Editing a nanobody against a bacterial deazaflavin-dependent oxidoreductase

The target, a bacterial deazaflavin-dependent oxidoreductase of the nitroreductase family: MSDWNAQVIAEFRANGGKVGGPFEGAPMIIVHAVGAKTGAVREVPLVYLPEDDGTMVIIASAGGAPKHPAWYHNLKANPRIEVEVGTERFAVTAEEIRDEERDLLWERIVAWRPGFGEYQEKTDRIIPLFRLT

The starting binder, a nanobody (VHH): QVQLQESGGGLVQAGGSLRLSCVASGRTIRFRVMVWFRQAPGKERKFVAAIIRSGTSYAESVKGRFTISRDNAKNTVHLQMNSLKPEDTAVYYCHSQEAFGEEEYWGKGTQVTVSS

In silico complex, binder last:
Amino acid sequence: MSDWNAQVIAEFRANGGKVGGPFEGAPMIIVHAVGAKTGAVREVPLVYLPEDDGTMVIIASAGGAPKHPAWYHNLKANPRIEVEVGTERFAVTAEEIRDEERDLLWERIVAWRPGFGEYQEKTDRIIPLFRLT
Amino acid sequence: QVQLQESGGGLVQAGGSLRLSCVASGRTIRFRVMVWFRQAPGKERKFVAAIIRSGTSYAESVKGRFTISRDNAKNTVHLQMNSLKPEDTAVYYCHSQEAFGEEEYWGKGTQVTVSS
Repeated sequence: MSDWNAQVIAEFRANGGKVGGPFEGAPMIIVHAVGAKTGAVREVPLVYLPEDDGTMVIIASAGGAPKHPAWYHNLKANPRIEVEVGTERFAVTAEEIRDEERDLLWERIVAWRPGFGEYQEKTDRIIPLFRLT
Repeated sequence: QVQLQESGGGLVQAGGSLRLSCVASGRTIRFRVMVWFRQAPGKERKFVAAIIRSGTSYAESVKGRFTISRDNAKNTVHLQMNSLKPEDTAVYYCHSQEAFGEEEYWGKGTQVTVSS
């Protein structure tokens, strides 16, 4: 776990799932990704899009980096994971959202937070989405 | 691959100021999390300040005294350190991380020594 991610996670846990500064007011989640080969758990703090049905969408933008983040590959390999939201920790299954559904949801994501559109402009890869149920 | 080079460290009297710079090469820092950490001898590395897309975060011990800033055109991050205290003595490390990810790079560090 990177030192910055550790700092964010510590604040998340100390403040009932809220992180200030650049994340003020953002819905935050900690994803417990399971290493594809090692089985080691990596805690990754992310912003998520809440859905009306209680599911959550996470975005593998990596700030527009040219490669998918490591946790993308780990979720593809090990989709049954635990997450933390607020003060609760519970199991979800991560499913990649593809094709037309991905594109429609992407339009909502960019309308919600335009910075994600800037990330997509920076990279040739199509930024993946996961639904957590 | 990101390479980071810090500069601006040195010896300064308590109450003085220093400005650290961290020049990045290999990739733009525009969308990355850029962080300053510091490590005193025999101690663990501690968070100082972070900047991401113009939002900032500071350790309580430096708030009001230190200011992190970014010049995207020069691919450079700065740490302006004012009202320096002997307890600010440390090696200061520049750190670059993939936003919402795990990929990270570290500079070699620059020594800051604050004499009383």

On the target, the site takes in the N-terminal helix around W4, the loop bearing P22 and F23, the strand from V44 to V47, the loop from A62 to P66, and the helix carrying E118, Y119 and K122. The binder meets it with all three CDRs and part of its framework. Residues are numbered sequentially along each chain, not by an antibody scheme.

All structures and effects on binding here are computed, from a model's judgement of the interface, and none is measured. Each candidate is made from the template, the best design up to that point.

1. Introduced into the binder's CDR3, E98→Y is predicted to impair binding severely. The glutamate lies against target A62 and P69, whereas the tyrosine variant cannot be placed on the target with confidence. The ring may be hard to accommodate in this template, but there are no new contacts to test that idea. The template stays.

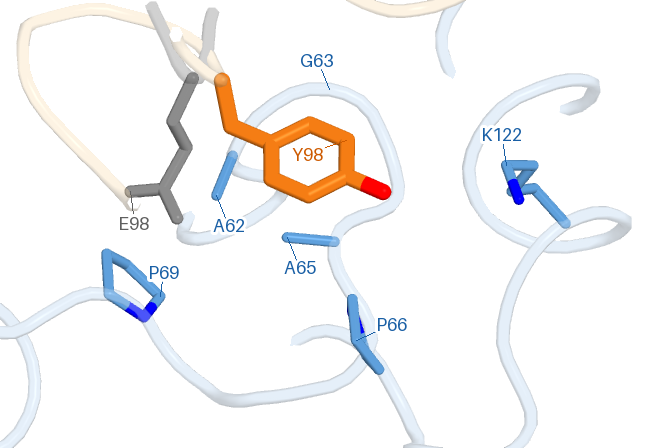
Binder E98→Y near target A62, P66 and P69, with the old side chain gray, the new one orange and target residues blue. Only one of the repeated predictions is pictured each time, with dashes for its possible hydrogen bonds; some don't hold up in repeat predictions, and the text doesn't count them.

2. The A99→L variant, also in CDR3, is the stronger binder by prediction. Alanine only grazes target A62 and G63, while leucine rests against G63 and Y119 and makes a backbone-to-backbone hydrogen bond with G63. The longer nonpolar side chain probably fills space that alanine leaves empty. Elsewhere, binder I52 gains target F23 and binder E102 loses target V44. This becomes the template.

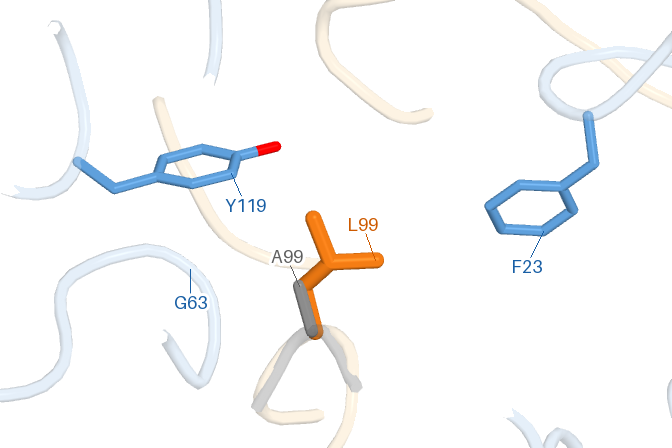
Binder A99→L with target F23, G63 and Y119.

3. In silico, the affinity of the CDR3 variant E102→N declines relative to the template. The glutamate forms a salt bridge with target R42, but the neutral, shorter asparagine only brushes target N5, R42, E43 and V44. Binder E98 also loses target A65. Giving up the charge pair is the likely cost, and the edit is dropped.

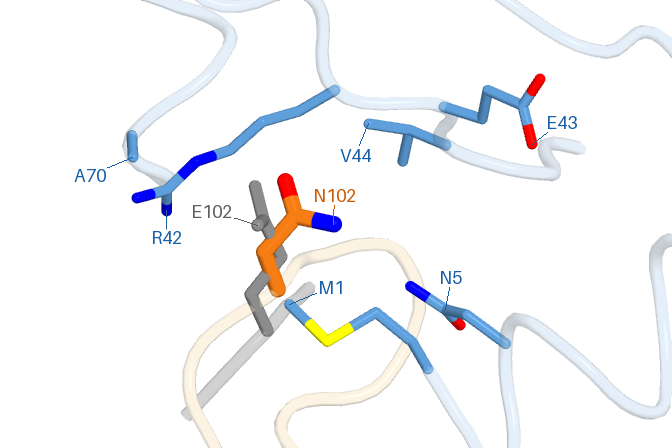
Binder E102→N with target N5, R42, E43 and V44.

4. Together, F31→N in CDR1, S57→K in CDR2 and Q97→K in CDR3 greatly impair predicted binding. In the template, binder F31 leans on target Y119 and K122, and binder S57 hardly reaches target P22. Binder Q97 hydrogen-bonds to target S2 and N5 beside W4, a role that lysine, which only donates hydrogen bonds, may fill poorly. The variant has no reliable pose, so no single edit can be blamed, and none is kept.

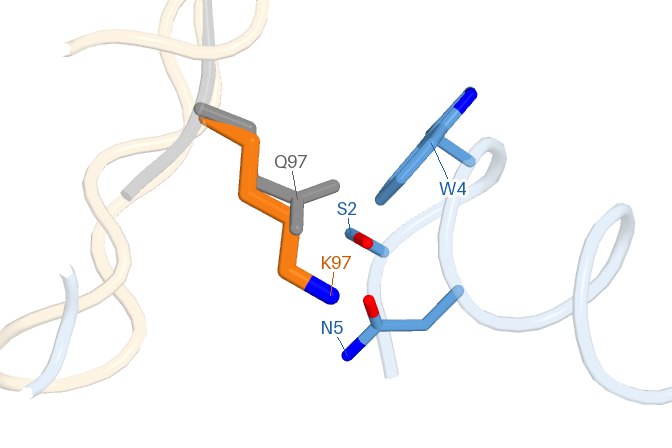
Binder Q97→K with target S2, W4 and N5, the variant laid onto the earlier design's pose.

5. The F100→I variant is modelled as a far weaker binder than the template. This CDR3 phenylalanine sits against target F23, L46 and V47, and its backbone hydrogen-bonds to target W71. With isoleucine, the model finds no convincing complex. The patch seems to need the reach or flatness of a ring as well as nonpolar character, and F100 stays.

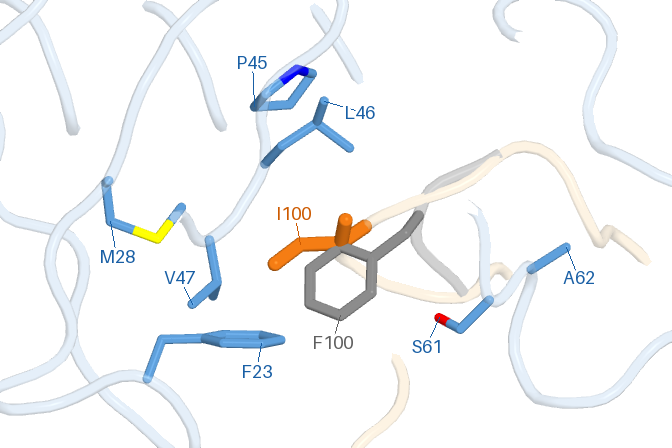
Binder F100→I with target F23, P45, L46 and V47.

6. Computed affinity declines with E98→I. The glutamate touches target A62 and A65, and isoleucine keeps only A62. The neighbours shift too: binder L99 loses its side-on contact with target G63, and binder F100 trades target V47 and the W71 hydrogen bond for V8 and P45. Position 98 appears to influence how the rest of CDR3 sits. The template is unchanged.

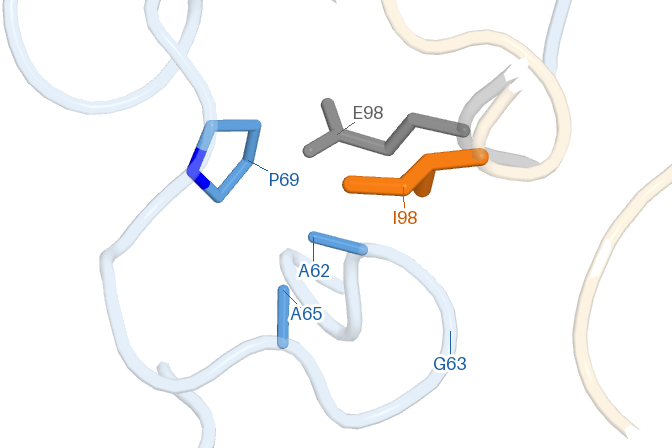
Binder E98→I with target A62, G63, A65 and P69.

7. Introduced together into CDR3, F100→H, G101→Y and E104→D are predicted to impair binding heavily. No trustworthy pose emerges. Histidine puts a polar ring where F100 meets a nonpolar patch, tyrosine adds bulk where the G101 backbone hydrogen-bonds to target N5, and aspartate shortens the side chain that touches target S2. Any of these could contribute, and all are dropped.

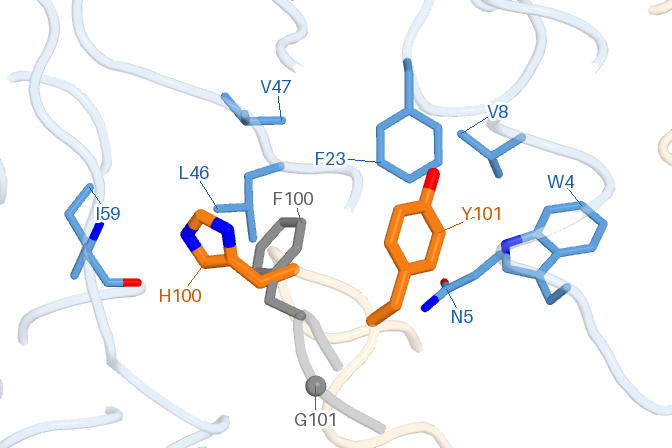
Binder F100→H and G101→Y with target W4, N5, V8, F23, L46 and V47.

8. The F31→I variant is expected to be much the weaker binder. The phenylalanine lies along target Y119 and K122, while the isoleucine variant has no dependable placement. Branching close to the backbone may suit this part of CDR1 badly, though that is only an inference. The template stands.

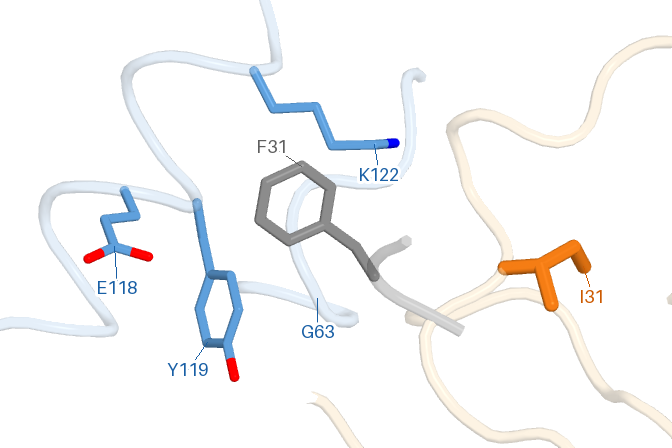
Binder F31→I with target E118, Y119 and K122, the variant laid onto the earlier design's pose.

9. In silico, the affinity of F31→N alone is on par with the template. Asparagine keeps target Y119 but loses K122, and binder R30 comes close to that like-charged lysine. Binder L99 and F100 gain target W4, perhaps compensating, while F100 loses target V47 and its W71 hydrogen bond. Position 31 evidently needs no aromatic ring, and the loss in candidate 4 probably involves S57→K, Q97→K or the combination. The edit is not carried forward.

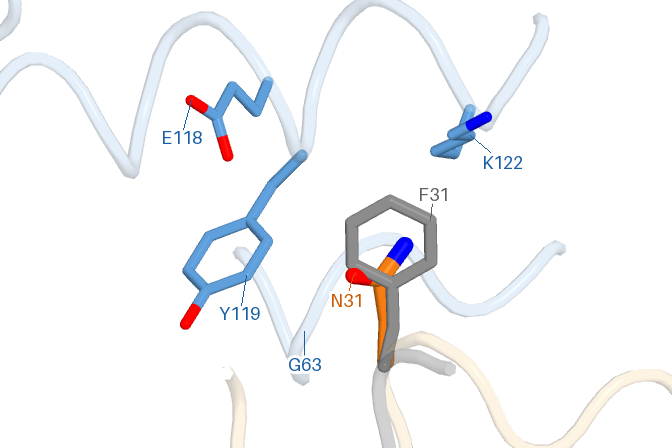
Binder F31→N with target G63, E118, Y119 and K122.

10. When introduced into the binder, E98→D sharply impairs predicted binding. Aspartate keeps the charge but is one methylene shorter than the glutamate that reaches target A62 and A65, and the model cannot settle on a pose. Negative charge alone is apparently not what this position supplies. The template stays.

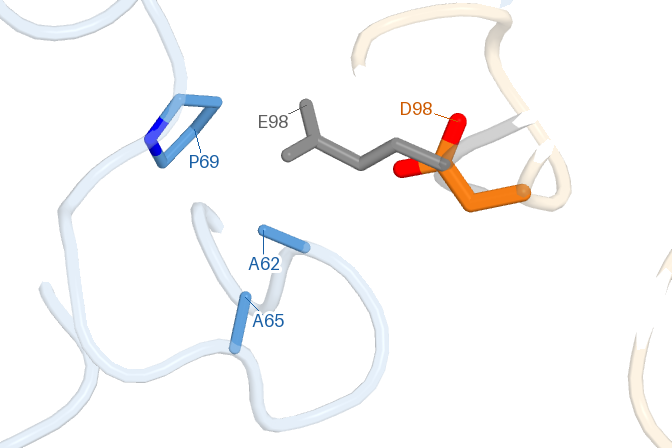
Binder E98→D with target A62, A65 and P69.

11. The L99→K variant is, by prediction, a much weaker binder. Leucine fits against target G63 and Y119, with a backbone hydrogen bond to G63, whereas lysine yields no credible complex. Bringing a charge into a largely nonpolar spot is a plausible penalty, in keeping with the gain from alanine to leucine. L99 is retained.

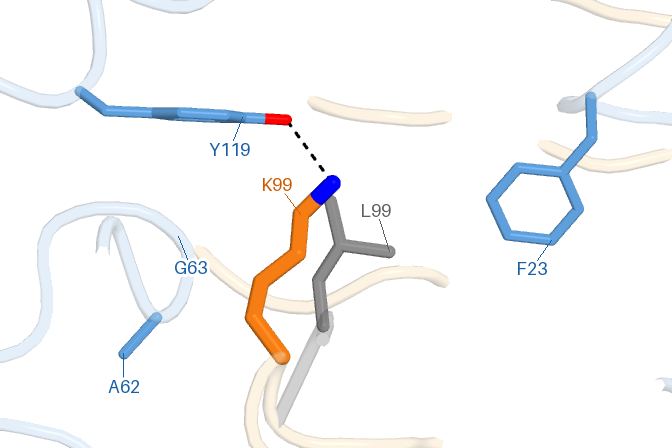
Binder L99→K with target F23, A62, G63 and Y119.

12. Computed affinity improves with I52→V in CDR2. Isoleucine touches target P22 and F23; valine keeps only P22, and binder L99 now reaches F23. Binder R30 gains a salt bridge with target E118 and binder F31 gains target G63, while binder E98 loses target A65. Trimming one carbon may let the neighbouring loops seat better. This is the new template.

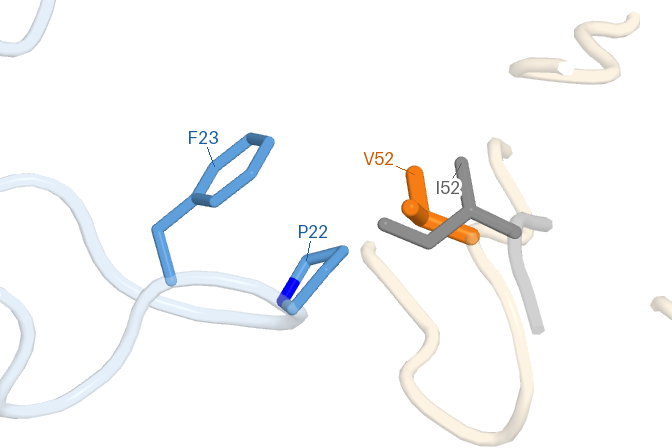
Binder I52→V with target P22 and F23.

13. Introduced into this template, F100→L is predicted to weaken binding markedly. Yet leucine keeps target F23, L46 and V47 and the backbone hydrogen bond to W71. Binder E102 even gains a hydrogen bond to the W71 backbone, though binder R30 and F31 lose their hold on target E118. The local contacts do not explain so large a drop, but as with isoleucine, an aliphatic side chain does not stand in for the ring. The edit is dropped.

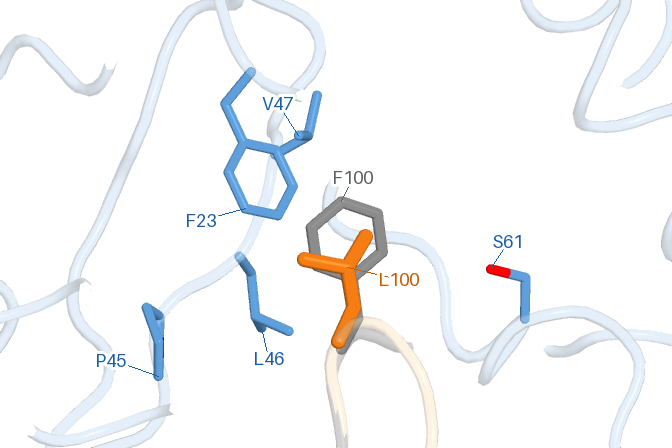
Binder F100→L with target F23, P45, L46 and V47.

14. The variant combining F31→L and R32→D in CDR1 with E98→Y in CDR3 is modelled as the stronger binder. Binder L31 keeps target E118, Y119 and K122 but gives up G63. Binder R32 has no steady partner, whereas D32 forms a salt bridge with target K122, although binder R27 now sits near that lysine too. Binder Y98 rests on target A65 and P66 in place of A62. Binder L99 loses contact with target G63, and binder F100 exchanges target V47 and the W71 hydrogen bond for V8 and a backbone hydrogen bond to N5.

The new charge pair is an attractive explanation, but no candidate isolates it. Since E98→Y alone fares so badly in the starting design, its effect seems to depend on the surrounding sequence. All three edits enter the template.

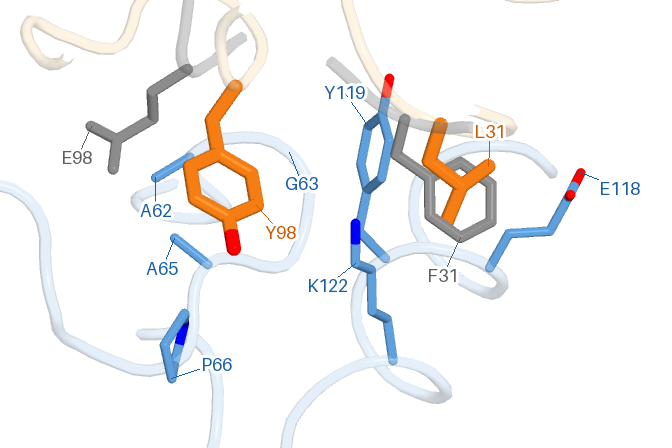
Binder F31→L and E98→Y with target A62, G63, A65, P66, E118, Y119 and K122.

15. In silico, the affinity of the E102→D variant matches the template's. Here the glutamate merely skims target S2, while aspartate forms a salt bridge with target R42 and a hydrogen bond to the A70 backbone. Binder L99 regains its backbone hydrogen bond with target G63. However, binder F100 and G101 lose their hydrogen bonds to target N5, and binder E104 loses its bond to the target D3 backbone. Gains and losses appear to cancel, and the template stays.

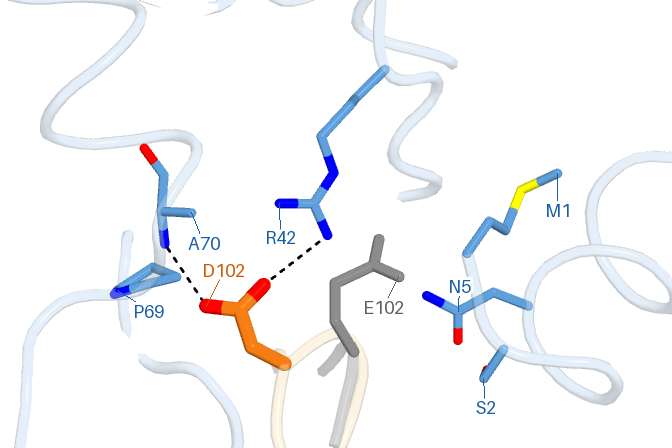
Binder E102→D with target S2, N5, R42 and A70.

The best design overall is candidate 14, which carries F31→L, R32→D, I52→V, E98→Y and A99→L. Its interface is confidently modelled, and its predicted binding is far better than that of the starting design.

Final sequence: QVQLQESGGGLVQAGGSLRLSCVASGRTIRLDVMVWFRQAPGKERKFVAAIVRSGTSYAESVKGRFTISRDNAKNTVHLQMNSLKPEDTAVYYCHSQYLFGEEEYWGKGTQVTVSS

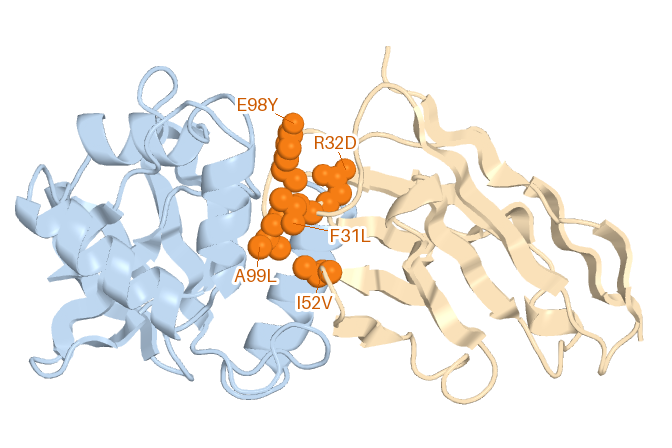
The whole final complex, with the target pale blue, the binder pale orange and side chains that differ from the start as orange spheres.

The predictions favor a binder that surrounds target W4 with largely nonpolar side chains: V33, V35, F37, F47, V52, L99 and F100, of which the first four are never varied. They favor phenylalanine at binder 100, facing target F23 and L46, leucine at 99 against target F23 and Y119, and valine over isoleucine at 52. Binder Q97 and G101 supply hydrogen bonds to the target's N-terminus, though neither is edited alone. Along the target's E118–K122 helix, the best model has binder R30 and R53 paired with E118, D32 paired with K122, and leucine at 31. Tyrosine at binder 98 is favored only in the company of the other late edits, and an acidic residue is the safer choice at 102. The predictions argue against isoleucine or leucine at binder 100, lysine at 99, isoleucine at 31, asparagine at 102, and changing 98 on its own.